An aspartate lying among hydrophobic side chains on a β-strand marked the binding site on endoribonuclease YbeY from Acidimicrobiales. A 66-residue minibinder was modelled with two helices across this site.

Target sequence: MNAAGQPKRCSARLYEQYEEVLRVSVANEQTSARIDTERVERLATYVLLREGIARLSELFITFVGIDDMADLNLRHMGYEGPTDVLAFPIDGVTLDEVEQADAPTLLGDVVICASVAAENAQGNLNSYPGHEGSLSDEIDLLVVHGVLHVLGRDHAEEQERIEMQKVERSYLAAFREEQN

Starting binder: MTDEEIDKIGEEIFEEHWEKVRKAYVEYLKASGGEPDEKIFEFFKKTHKKLFKKLVEKIKELNKLQ

Predicted complex (target, then binder):
């Protein structure tokens, strides 16, 4: 604290970063594949903005290895073995909580298994314009898919699944064009 | 401000963040007919904490540029 009873400048910077309007945080907890975490942050942020997500929101994305994913998949979904992506959405956050000068509203967590994505990449060739069978192309797809799932887009019904895939393809195509 | 003071503030902010996250997931799981799973919470607490530590270290570097 300085003489005026205000936080020191460095302390104020920490609080300001915590209060950022929209934040996507990406963790890499695996070593089997190289992950462009900055690209993942930009893509997820792009999707959130296109979905009209309000200010004061936060999303976490974590890349894991096979063992961690298999454990999460079993505990959360009841299925044995790893999967490519899991989404952990959070519902029920009120406007009062968003308006507090606390922390950004947590939208949820997305967990991606890079090894499973690598195994699936070639089989998902052409699943969206520009998917050429690479790991990077597959990760882009899984990021968009996971974010939309966190936002509550359901794919339990066939028609909902078709619509979600259309939105995914649209966002991926638009994002890639803007990156050029 | 010292690195130790920055660390202490970061820990306080993280614990406040984590309490909100834990409460929200418990409510979500109960609304979905599920039960809280301590191992899932341990996983997310660990990964969120690593991300907060990275932020704190970045602030320490910026502080040293004064």
């Amino acid at each position: 604290m300085n003489a005026a009873g205000q936080p020191k400048r460095c302390s104020a910077r920490l609080y300001e970063q915590y209060e950022e309007v929209l934040r996507v945080s990406v963790a890499n907890e695996q070593t089997s594949a190289r992950i462009d975490t900055e690209r993942v942050e930009r893509l997820a942020t792009y999707v959130l903005l296109r979905e009209g997500i309000a200010r004061l929101s936060e999303l976490f994305i974590t890349f894991v290895g096979i063992d961690d994913m298999a454990d999460l998949n079993l505990r959360h979904m009841g299925y044995e073995g790893p999967t490519d992506v899991l989404a952990f959405p959070i519902d029920g956050v009120t406007l009062d909580e968003v308006e507090q000068a606390d922390a950004p509203t947590l939208l949820g967590d997305v967990v991606i298994c890079a090894s499973v994505a690598a195994e699936n990449a070639q089989g998902n060739l052409n699943s969206y314009p520009g998917h050429e069978g690479s790991l990077s192309d597959e990760i882009d797809l899984l990021v968009v898919h996971g974010v939309l799932h966190v936002l509550g887009r359901d794919h339990a019904e066939e028609q909902e699944r078709i619509e979600m895939q259309k939105v995914e393809r649209s966002y991926l195509a638009a994002f890639r064009e803007e990156q050029n | 401000m010292t690195d130790e003071e920055i660390d202490k503030i970061g820990e306080e902010i993280f614990e406040e963040h984590w309490e909100k996250v834990r409460k929200a997931y418990v409510e979500y799981l109960k609304a979905s007919g599920g039960e809280p799973d301590e191992k899932i919470f341990e996983f997310f607490k660990k990964t969120h904490k690593k991300l907060f530590k990275k932020l704190v270290e970045k602030i320490k570097e910026l502080n040293k540029l004064q």

All structures, and the effect of every substitution, were predicted rather than measured.

## Round 1: F43E

F43E, in binder helix 2, was predicted to be severely damaging. The phenylalanine had rested against target V64 and L72, whereas the glutamate variant could not be placed reliably. A charge probably suited this hydrophobic patch poorly, so the starting design remained the parent sequence.

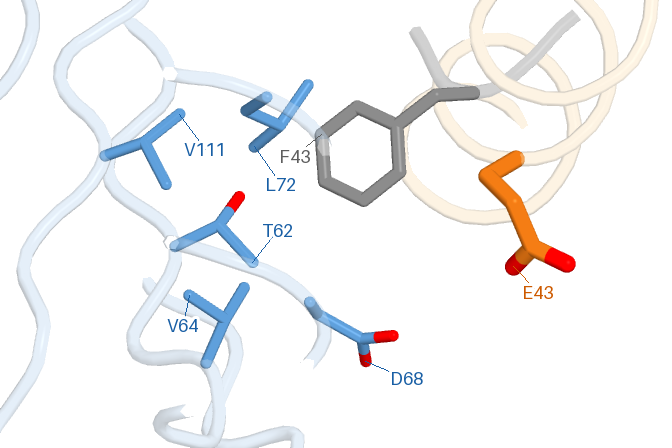
F43E near target V64, D68 and L72, with the old side chain in gray, the new one in orange and target residues in blue. Each close-up shows one of several predicted models, with close polar atoms joined by dashes; the text counts only contacts that most of the models share.

## Round 2: L55T

L55T, also in helix 2, was computed to be neutral and was not kept. Leucine only grazed target R23, and threonine made no lasting contact, suggesting that there was little to lose.

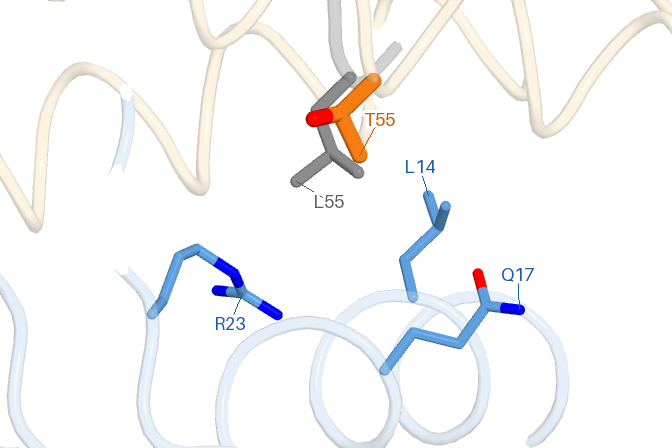
L55T with target L14, Q17 and R23.

## Round 3: F44Y

F44Y gave a far poorer predicted binder. The helix 2 phenylalanine had nestled against target F88, D109 and V111; with tyrosine, no dependable binding arrangement emerged. The only chemical difference was a hydroxyl, which may have lacked room or been costly to bury.

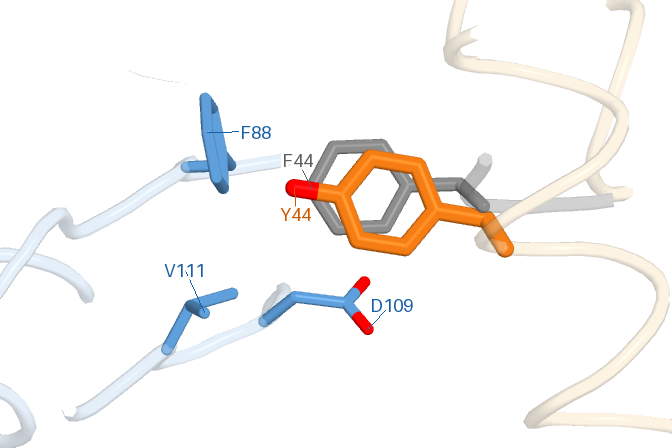
F44Y beside target F88, D109 and V111.

## Round 4: K50R

K50R in helix 2 was predicted to be tolerated, without gain. Both side chains lay against target E29 and formed a salt bridge with it, so either positive group appeared sufficient. Lysine stayed.

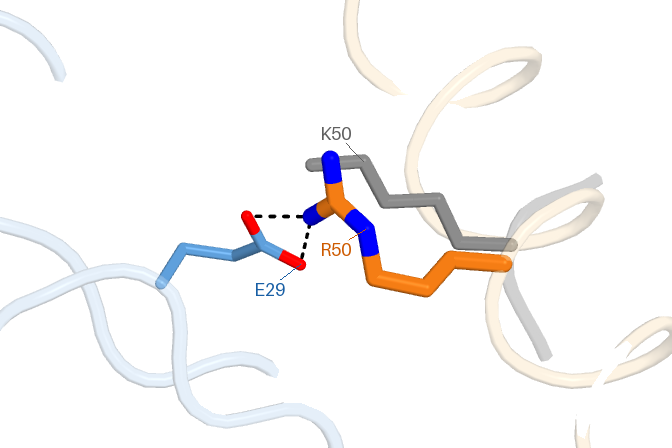
K50R and target E29.

## Round 5: I9V

In helix 1, I9V made no appreciable difference in silico. Isoleucine had contacted target L14 and Y15, while the smaller valine only brushed S11 and Y15. Binder Y25 also lost hydrogen bonds to target D109 and the F88 backbone, at no evident cost. The parent sequence was retained.

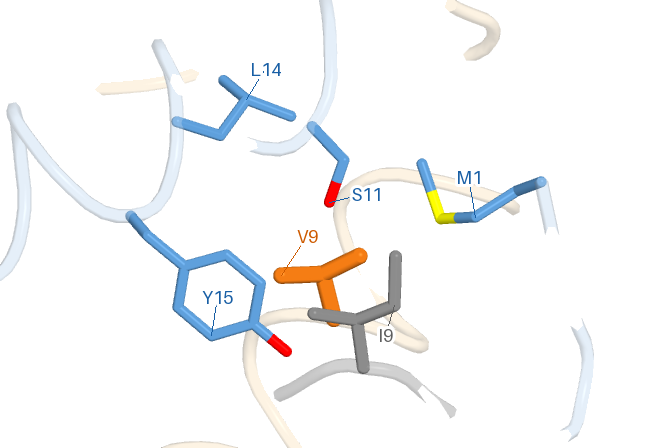
I9V near target S11, L14 and Y15.

## Round 6: Y28F

Y28F, further along helix 1, matched the parent sequence in silico and was set aside. The ring kept its contact with target D91 but lost P89, while the backbone of binder I6 gained a hydrogen bond to target Y15. The tyrosine hydroxyl seemed dispensable.

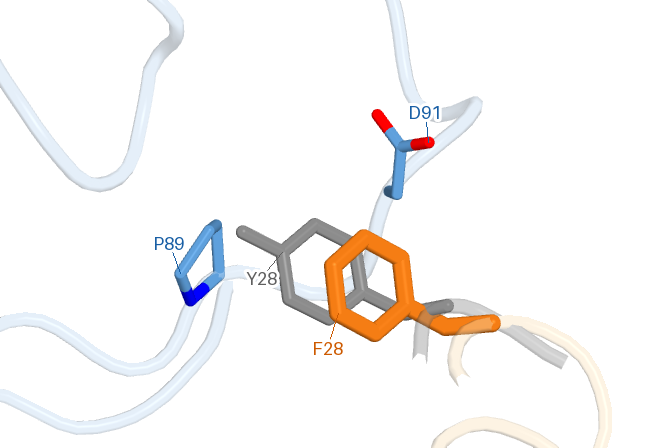
Y28F with target P89 and D91.

## Round 7: V21K

V21K in helix 1 was computed to be favorable and entered the parent sequence. Lysine preserved valine's contact with target L106 and added a salt bridge to E58. Its hydrocarbon stem and charged tip plausibly served both neighbors at once. Elsewhere, binder N63 and Q66 gained hydrogen bonds to target R13, and binder H17 lost contact with target F60.

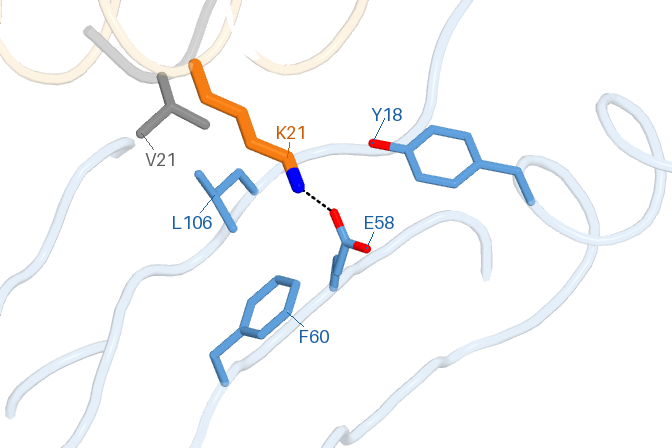
V21K among target Y18, E58, F60 and L106.

## Round 8: K21L

K21L underperformed the new parent sequence in silico. Leucine touched target I90 and L106 but could not form the salt bridge, and the hydrogen bonds to target R13 disappeared too. With both valine and leucine trailing lysine, charge was the likely advantage.

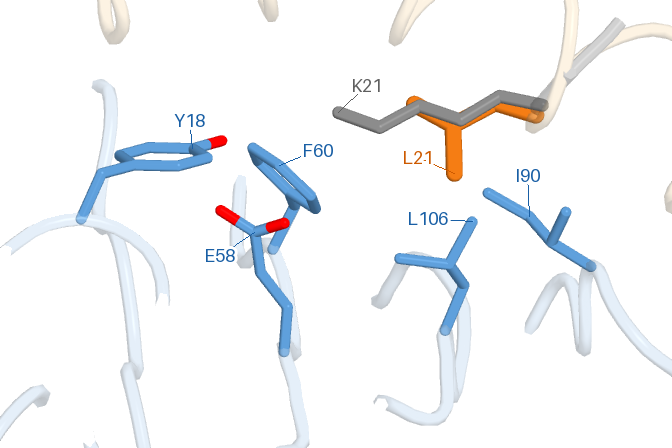
K21L with target E58, I90 and L106.

## Round 9: I40N

I40N in helix 2 was computed to be strongly unfavorable. Isoleucine had fitted against target R75, H76 and F88, but the asparagine variant had no convincing placement. A polar amide was presumably a poor substitute for that nonpolar packing.

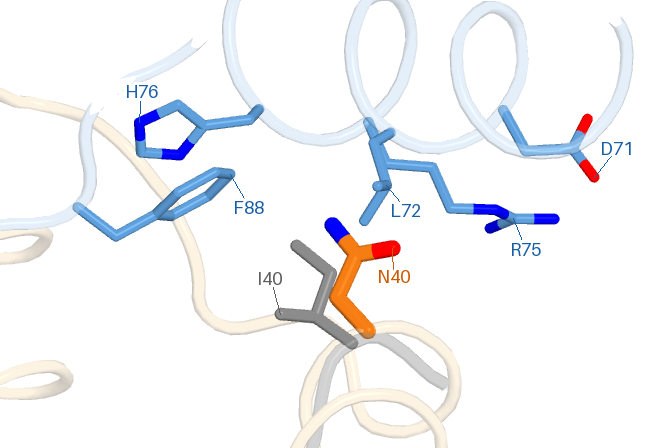
I40N near target R75, H76 and F88.

## Round 10: K39Q

The neighboring substitution K39Q left predicted binding essentially unchanged and was not adopted. Glutamine leaned on target R75 as lysine had, suggesting that this contact did not depend on charge.

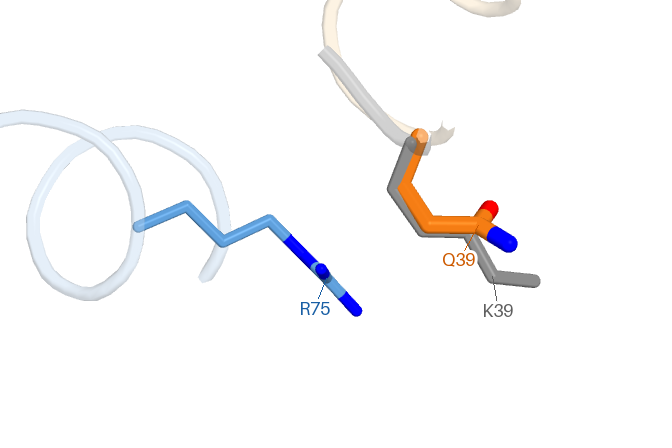
K39Q beside target R75.

## Round 11: L51V

L51V in helix 2 produced a far better predicted binder and was carried forward. Valine retained target A27 and F60 but gave up S25. Meanwhile, binder F43 gained contacts with target T62 and D68, and binder Y25 gained a hydrogen bond to the target D109 backbone. The shorter side chain may have let the helix settle better against the strands. The hydrogen bonds to target R13 were lost, so they appeared inessential.

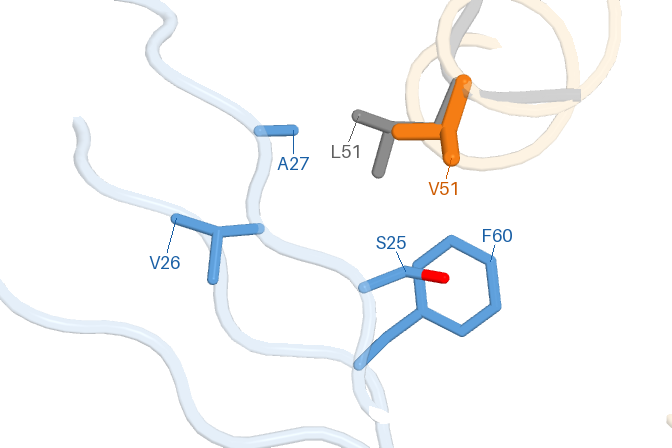
L51V with target S25, A27 and F60.

## Round 12: V51N

V51N was predicted to be highly damaging. Asparagine hydrogen-bonded to target S25 and still met F60, but it lost A27, and binder F43 and T47 both parted from target T62. Taken with leucine, this suggested that the position needed to be both compact and nonpolar.

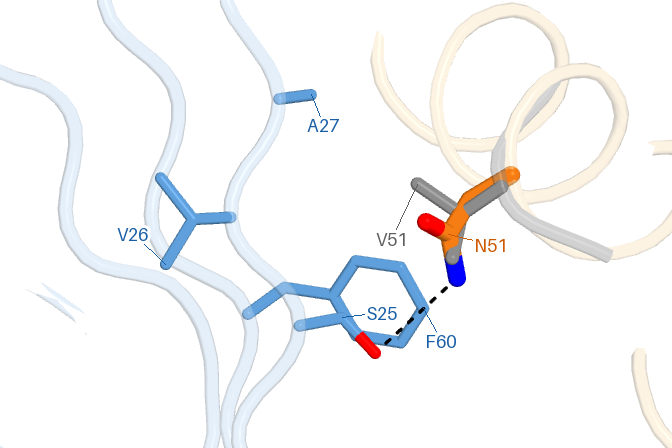
V51N near target S25, A27 and F60.

## Round 13: Y28L

Y28L underperformed by a wide margin in silico. In this parent sequence, tyrosine covered target P89, I90 and G92, whereas leucine scarcely reached P89 and D91. Target F88 also lost its contact with binder I40 and its backbone hydrogen bond with binder Y25. Since phenylalanine had been tolerated earlier, the aromatic ring was probably what mattered.

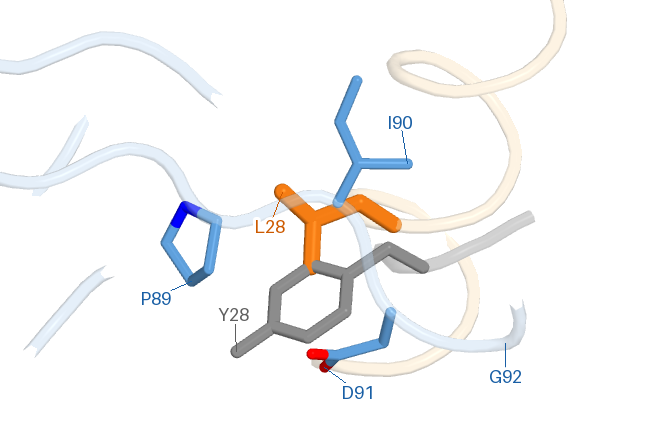
Y28L with target P89, I90, D91 and G92.

## Round 14: I9E

I9E was predicted to be tolerated but brought no advantage, so isoleucine stayed. Both residues contacted target S11, and glutamate added a hydrogen bond to it. Having accepted valine and now a charge, this position looked peripheral.

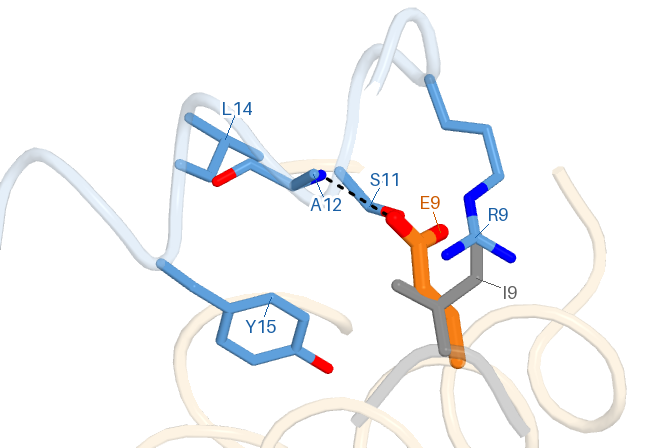
I9E near target R9, S11 and Y15.

## Round 15: F52M

A much poorer predicted binder resulted from F52M in helix 2. Methionine still touched target Y18, as phenylalanine had, so the local contact did not explain the drop. Farther away, binder Y25 lost its packing against target F88 and its hydrogen bonds to the F88 and D109 backbones. The rigid ring may have helped hold the binder's helices in position.

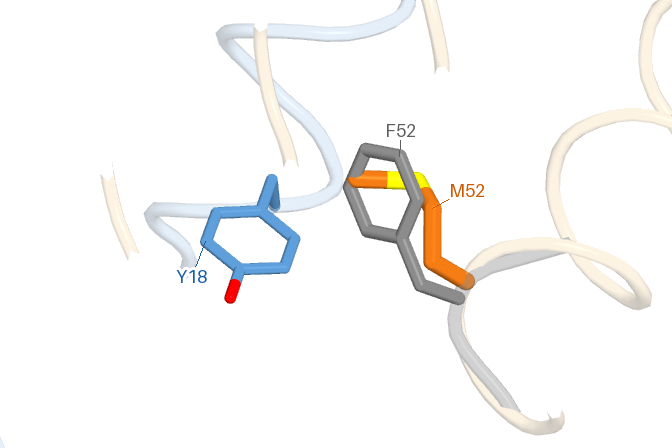
F52M and target Y18.

## Round 16: D37Y

D37Y, in the loop between the binder's helices, was computed to be very unfavorable. Tyrosine kept contact with target R75 but forfeited the salt bridge, and binder K39 now lay close to that like-charged arginine. Binder Y25 again lost its hold on target F88. The aspartate had probably both anchored the loop and offset the nearby positive charges.

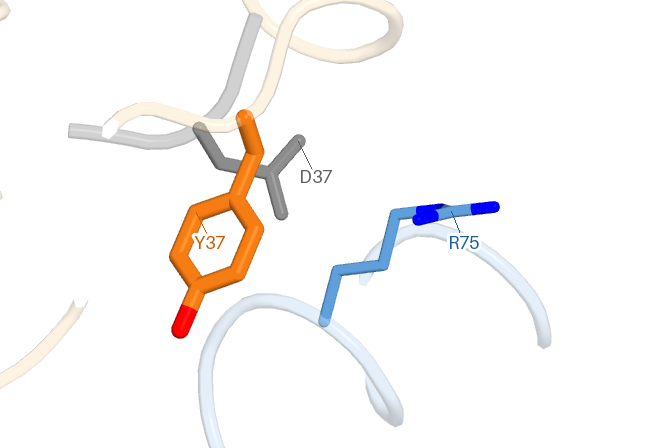
D37Y beside target R75.

## Round 17: H48Q

H48Q in helix 2 outperformed the parent sequence in silico and was kept. Like histidine, glutamine lay against target F60 and hydrogen-bonded to D109, while binder T47 lost contact with target T62. These contacts did not account for the gain, though a flexible amide might have offered better hydrogen-bond geometry.

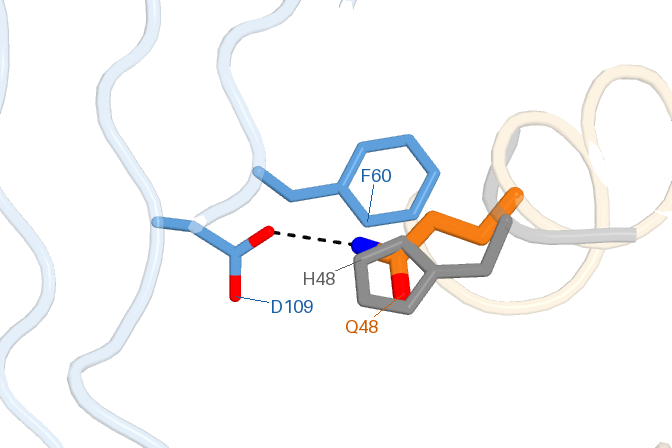
H48Q with target F60 and D109.

## What the predictions favored

The best design combined V21K, L51V and H48Q and was a far better predicted binder than the start.

Final binder: MTDEEIDKIGEEIFEEHWEKKRKAYVEYLKASGGEPDEKIFEFFKKTQKKVFKKLVEKIKELNKLQ

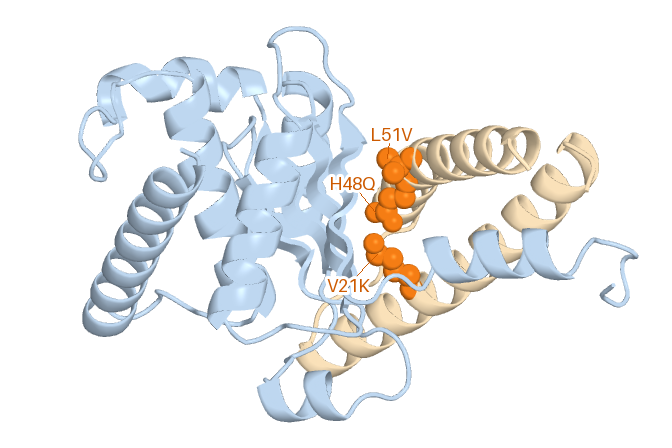
The final complex, with the target in pale blue, the binder in pale orange and the side chains from V21K, L51V and H48Q as orange spheres.

The predictions favored a hydrophobic face on binder helix 2: I40 against target H76 and F88, F43 against V64 and L72, and F44 against F88 and V111. That face did best with a compact valine at 51, over target A27 and F60, and phenylalanine at 52, beside target Y18. On helix 1, an aromatic ring was preferred at 28, next to target P89.

Polar partners converged on the target's aspartate, D109. In the final model, binder Y25, which was never varied, and Q48 hydrogen-bonded to it, and binder K21 formed its salt bridge there instead of with target E58. At the edges, the favored design paired an acidic residue at binder position 37 with target R75 and a basic one at 50 with target E29.

Binder positions 9, 39 and 55 tolerated the substitutions tried. The predictions argued against polar residues at 40, 43 and 51, a hydroxyl at 44, loss of the ring at 28 or 52, and removal of the charge at 21 or 37.